Engineer: A glutamate on one of the target's helices meets every CDR loop of the starting nanobody. The target is a bacterial transposase family protein, possibly just one domain of it.

The target sequence is: MGNPYVRKILYMAALSAIRFNKYCRELYERLVSKGKAKKLALVAIAHKLLRQAYGVLKNRRPFDENFCT

The starting nanobody, numbered sequentially rather than by an antibody scheme, is: QVQLVETGGGLVQAGGSLRLSCVASGGTDSIFYIGWFRQAPGKERDFVAGILLSRGTTYYQDSVKGRFTISRDNAKNTVYLQMNSLKPEDTAVYYCKARYYRDIYSVIFDDVWGRGTLVTVSS

A model of the two together, with the target as the first chain:
């Protein structure tokens, strides 16, 4: 993603996922504890969010709360 | 304020065993990771073993795999390092480190270190 506005929105969404989704929080904790920088760990969460959103919208799948696993 | 106290260090002969304890207090529910590190004289502080508290997943430095075991007693807010088959090169001050959320809403975490416990392995 080259758009700064889209990147900011995705980082904010990743923070929300960590706060409210225990699977995303556990992934974040694993990544930072293995030495990944906080920003890079947030990008990994954002990528999981994008994959879920694509599946819901394009493939008409139901939302899967386990999308960070 | 999360605080850590290490105990269990001492002098042991090569091939021997020691069990270190890292007792956590003060806001322990916010801790998500505890690790053991060691610092030999004139060396940097090196990672030894770590545990993620949500699922109990463990990590080890290659040189200690099969000899050291990290474990947790949830009831006592304590993480243990069982050190078997000790070698003189394991001689160091051993520190525990906790990583804990300062603010979960902004996903801010901090580290805190214990004071350390000396392990000396004689040949």

Analyst: That glutamate is target E29. Every structure and binding verdict here comes from computation, with no experiment behind it. Each trial is compared with the reference, the best design so far.

Engineer: Do Y33D and Y59L together improve the binder's affinity?

Analyst: No, predicted affinity drops sharply. In the reference, Y33 in CDR1 rests against target S33, and Y59 in CDR2 against target K34. The variant has no reliable pose. Losing both broad rings may strip away packing surface, but neither substitution can be blamed alone.

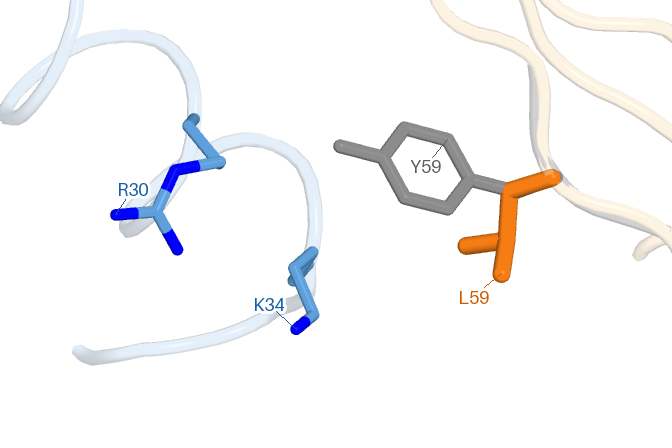
Y59L near target R30 and K34, overlaid on the earlier pose, with the old side chain gray, the new one orange and target residues blue. These views use one predicted model apiece and draw its polar contacts as dashes; the text counts only contacts that most of the models share.

Engineer: What does D29S, in the binder's CDR1, do to target engagement?

Analyst: Probably nothing, as predicted engagement stays about the same. Neither aspartate nor serine keeps a contact with the target, so the charge here seems to matter little. The reference stands.

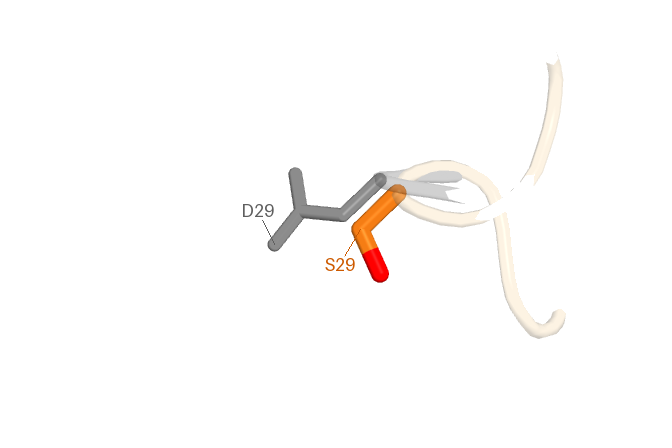
D29S, with no target residue near enough to draw.

Engineer: Do L52F and V107P make a better or a worse binder?

Analyst: A far worse one, by prediction. L52 in CDR2 lies against target E29 and R30, while V107 in CDR3 nestles among target L15, I18 and Y28. The variant cannot be placed with confidence. Proline could distort CDR3 and phenylalanine needs more room, but their effects are not separated here.

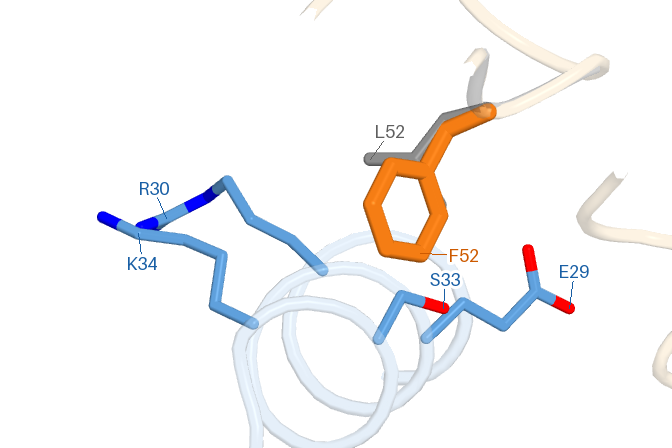
L52F overlaid on the earlier pose, beside target E29, R30, S33 and K34.

Engineer: Does Y101K, in CDR3, raise affinity?

Analyst: No, computed affinity falls steeply. Y101 both hydrogen-bonds to target E29 and packs against it, whereas lysine yields no dependable pose. An opposite charge might seem to suit glutamate, but a flexible chain apparently cannot replace the rigid ring and its hydroxyl.

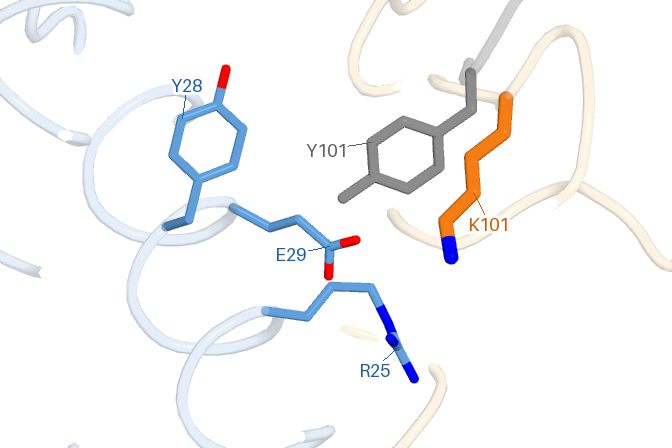
Y101K with target R25, Y28 and E29.

Engineer: How do L52G and I104L affect engagement?

Analyst: Engagement is predicted to weaken. Glycine removes the side chain that meets target E29 and R30, while I104 in CDR3 only grazes target R19. The lost leucine is the likelier cause, but with paired substitutions and an uncertain pose, that is an inference.

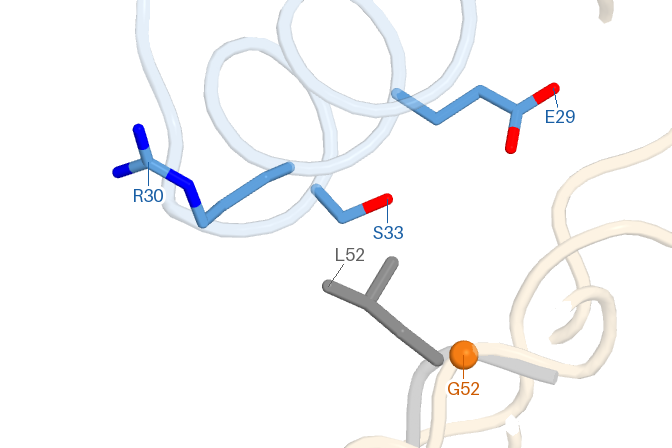
L52G with target E29, R30 and S33.

Engineer: Is the binder better or worse with L52N and Y105E?

Analyst: Much worse, in the model. Asparagine puts a polar group where leucine packs against target E29 and R30. Y105 in CDR3 lies on target R19 and hydrogen-bonds to it through the binder backbone. Glutamate could in principle pair with arginine, but no convincing pose emerges, and either substitution may be responsible.

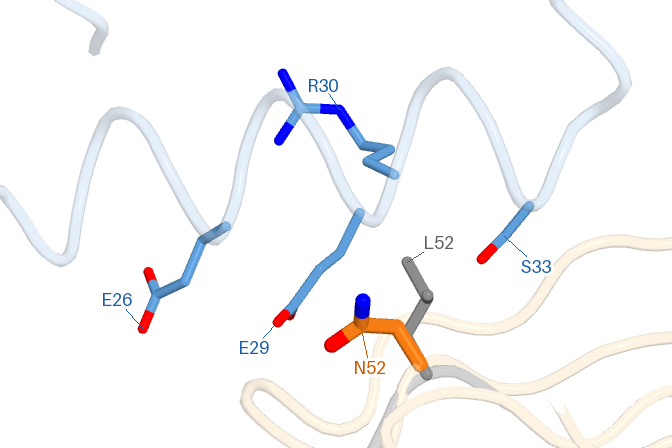
L52N with target E26, E29, R30 and S33.

Engineer: Does Y33R on its own improve affinity?

Analyst: No, predicted affinity drops a long way. The ring against target S33 is gone, and the pose becomes unreliable. Arginine may be unwelcome near target R30 and K34, but aspartate also features in a losing variant, so loss of the ring is the simpler shared explanation.

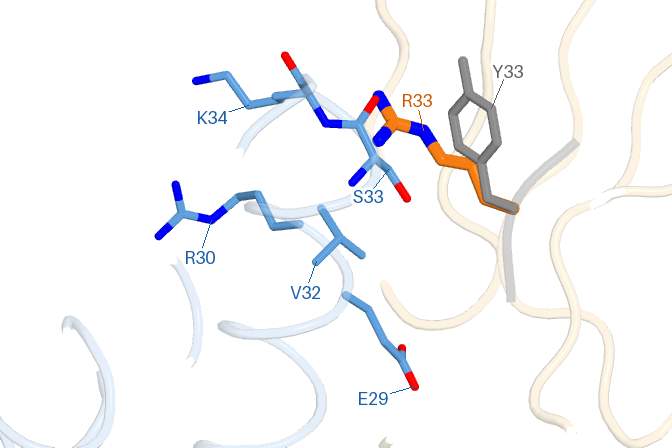
Y33R overlaid on the earlier pose, with target E29, R30, V32, S33 and K34.

Engineer: What follows for engagement from Y101Q?

Analyst: Probably much weaker engagement. Glutamine could donate a hydrogen bond to target E29 as tyrosine does, yet no settled pose is predicted. Taken with lysine, this suggests that the ring's shape matters as well as polarity.

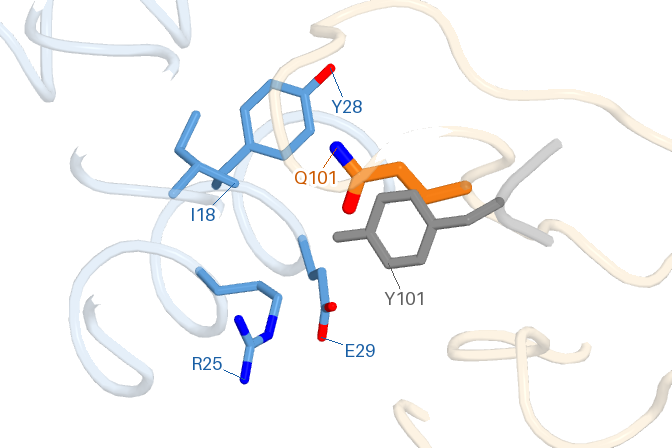
Y101Q overlaid on the earlier pose, with target I18, R25, Y28 and E29.

Engineer: Do L52F and F109I give a better or a worse binder?

Analyst: A worse one, as modelled. Besides enlarging the side chain against target E29 and R30, this removes the CDR3 ring that covers target Y28 and V32. Isoleucine may cover that hydrophobic patch less well, but the pose is uncertain and neither substitution is isolated.

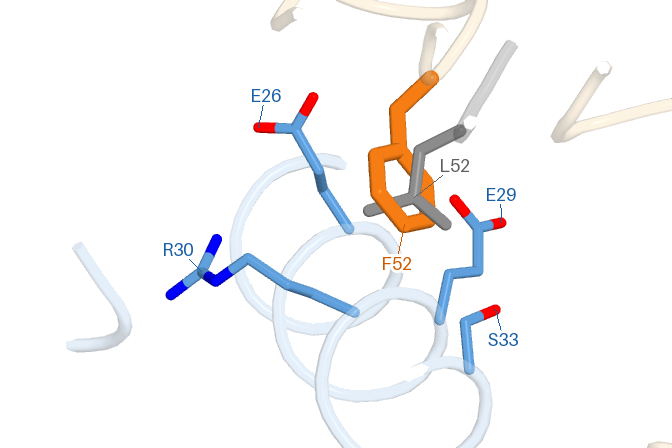
L52F with target E26, E29, R30 and S33.

Engineer: Does S106Y, in CDR3, increase affinity?

Analyst: Yes, predicted affinity improves, and this becomes the reference. Serine brushes target L15 and K38, and tyrosine only brushes L15, so direct contacts hardly explain it. The backbone of binder F109 gains a hydrogen bond to target K38, which suggests that the loop sits more favorably.

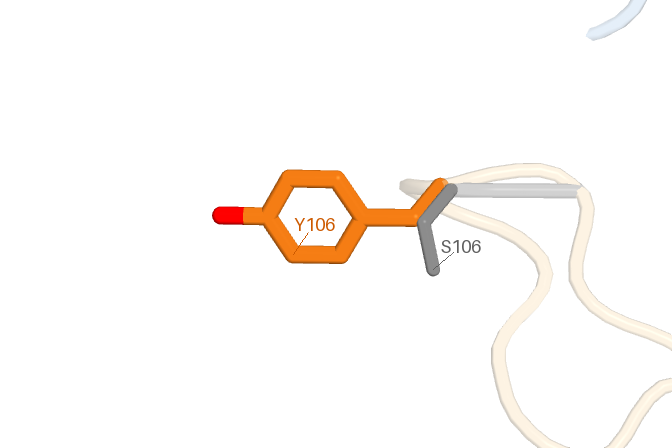
S106Y, with no target residue within drawing range.

Engineer: With Y106 carried forward, what does S54D do to engagement?

Analyst: Probably weakens it, according to the predictions. S54 in CDR2 sits against target E26, so aspartate brings two negative charges close together, and repulsion is the likely cost. The backbone hydrogen bond from binder F109 to target K38 also disappears.

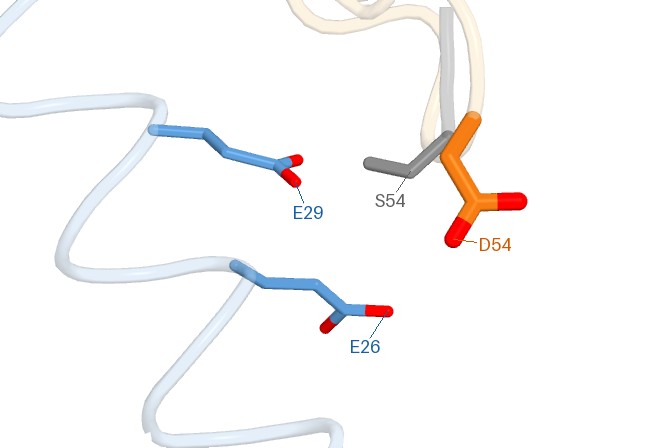
S54D with target E26 and E29.

Engineer: Does R99Y, in CDR3, make the binder better or worse?

Analyst: Worse, by prediction. Arginine hydrogen-bonds to the backbone of target V32, while tyrosine instead leans on target S33. That packing apparently does not repay the lost bond in this variant.

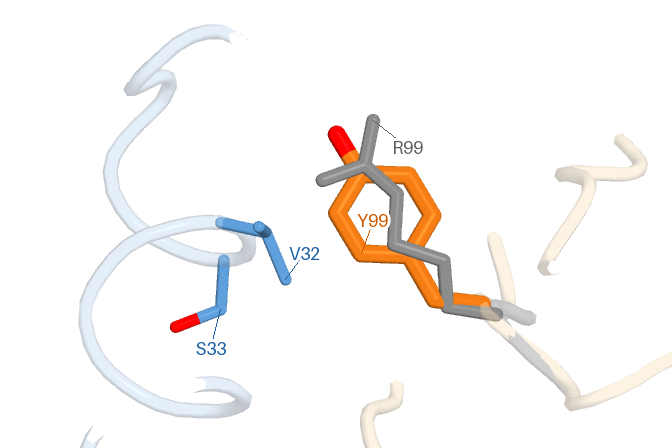
R99Y with target V32 and S33.

Engineer: Do L52F and R99L together improve affinity?

Analyst: Yes, computed affinity rises, and both join Y106 in the reference. F52 keeps target E29 and R30 and reaches S33. L99 gives up the hydrogen bond but packs against target V32 and S33. The pose shifts, so that binder Y33 hydrogen-bonds to the backbone of target S33 and framework F37 meets target K34 and G35. In exchange, binder R55 loses its salt bridge to target E26, F32 leaves target V32, and Y101 stops packing on target E29.

Engineer: Which substitution deserves the credit?

Analyst: Neither is tested alone. L52F also appears in two losing pairs, and tyrosine at 99 loses, so this may be a matter of two hydrophobic shapes fitting the helix together.

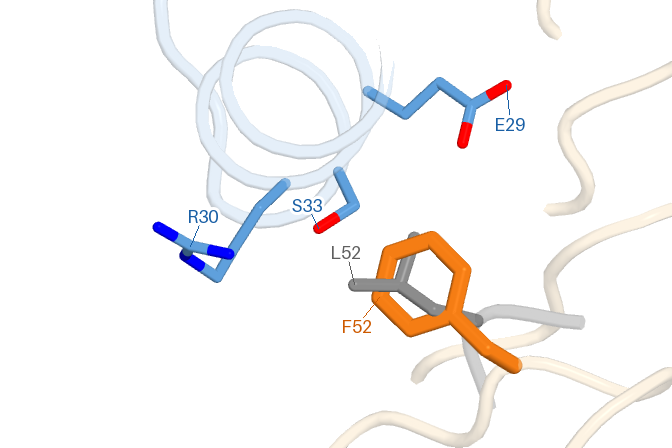
L52F with target E29, R30 and S33.

Engineer: What do V107P and F109I mean for engagement?

Analyst: Much weaker engagement is expected. V107 now contacts target I18, R19, R25 and Y28. Proline keeps I18, adds L15 and makes a backbone hydrogen bond to Y28, but leaves both arginines. I109 retains target Y28, V32 and K38 while losing E29. Binder R55 and Y101 pick up packing on target E26 and E29 respectively, but the new Y33 hydrogen bond and the F37 contacts vanish. Reshaping CDR3 seems to unseat other parts of the interface.

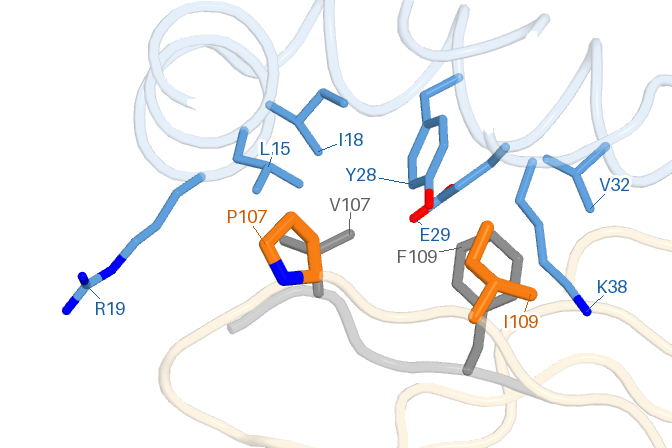
F109I and V107P with target L15, I18, R19, Y28, E29, V32 and K38.

Engineer: Is the binder better or worse with D110T, in CDR3?

Analyst: Far worse, in the model. D110 forms a salt bridge with target K38, and neutral threonine holds no lasting contact. The pose moves, restoring some starting contacts, including binder R55 with target E26, but losing the Y33 hydrogen bond and F37 packing. The salt bridge may anchor the reference's pose.

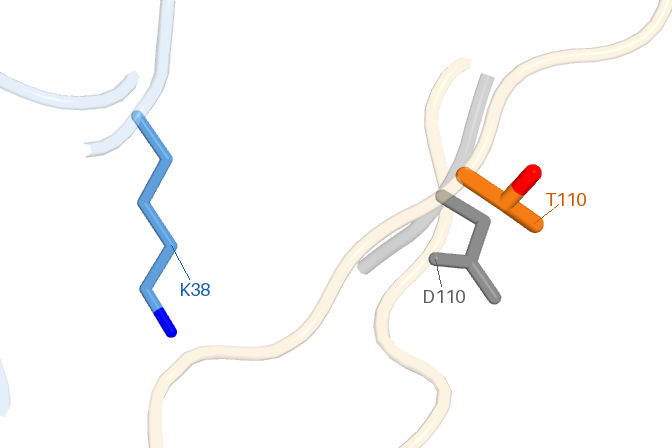
D110T with target K38.

Engineer: Does V107I improve affinity?

Analyst: No, predicted affinity falls sharply. Valine fits among target I18, R19, R25 and Y28, while isoleucine gives no trustworthy pose. It adds only one carbon, so the space may be tight, though no modelled contact confirms that.

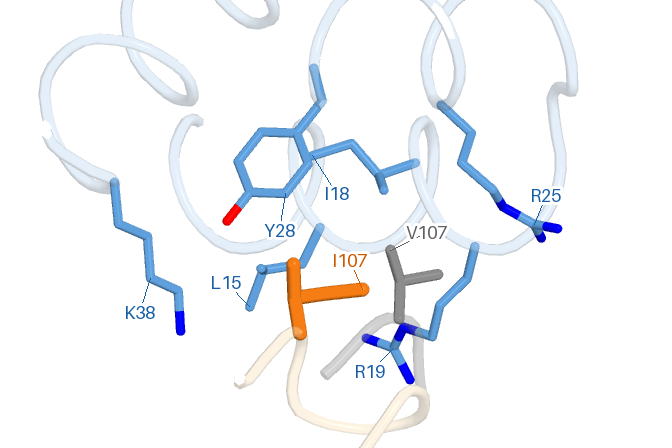
V107I with target L15, I18, R19, R25, Y28 and K38.

Engineer: Which design comes out best overall?

Analyst: The one carrying L52F, R99L and S106Y. It is predicted to bind far better than the start, with moderate confidence in its interface.

Its sequence is: QVQLVETGGGLVQAGGSLRLSCVASGGTDSIFYIGWFRQAPGKERDFVAGIFLSRGTTYYQDSVKGRFTISRDNAKNTVYLQMNSLKPEDTAVYYCKALYYRDIYYVIFDDVWGRGTLVTVSS

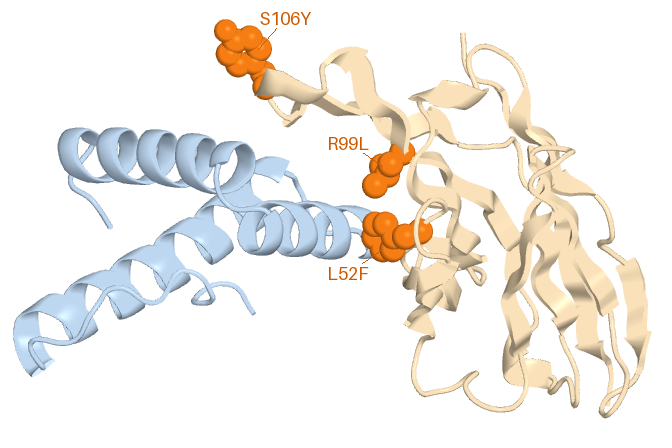
The final complex, with the target pale blue, the binder pale orange and the side chains that differ from the start as orange spheres.

Engineer: What does this target want from a binder?

Analyst: The predictions favor aromatic and hydrophobic side chains along its helical face, secured by well-placed polar bonds. On the binder, that means tyrosine at 101 for target E29, tyrosine at 33 for target S33, and the pair F52 and L99 across target E29, R30, V32 and S33. In CDR3 they favor a compact valine at 107 by target I18 and Y28, tyrosine at 106, and aspartate at 110 for target K38. The rings of binder Y59, Y105 and F109 also look worth keeping, though each is changed only in pairs.

They disfavor a negative charge at 54 beside target E26, flexible polar replacements for the rings at 33 and 101, tyrosine at 99, extra bulk at 107, proline there combined with I109, and loss of the charge that pairs with target K38.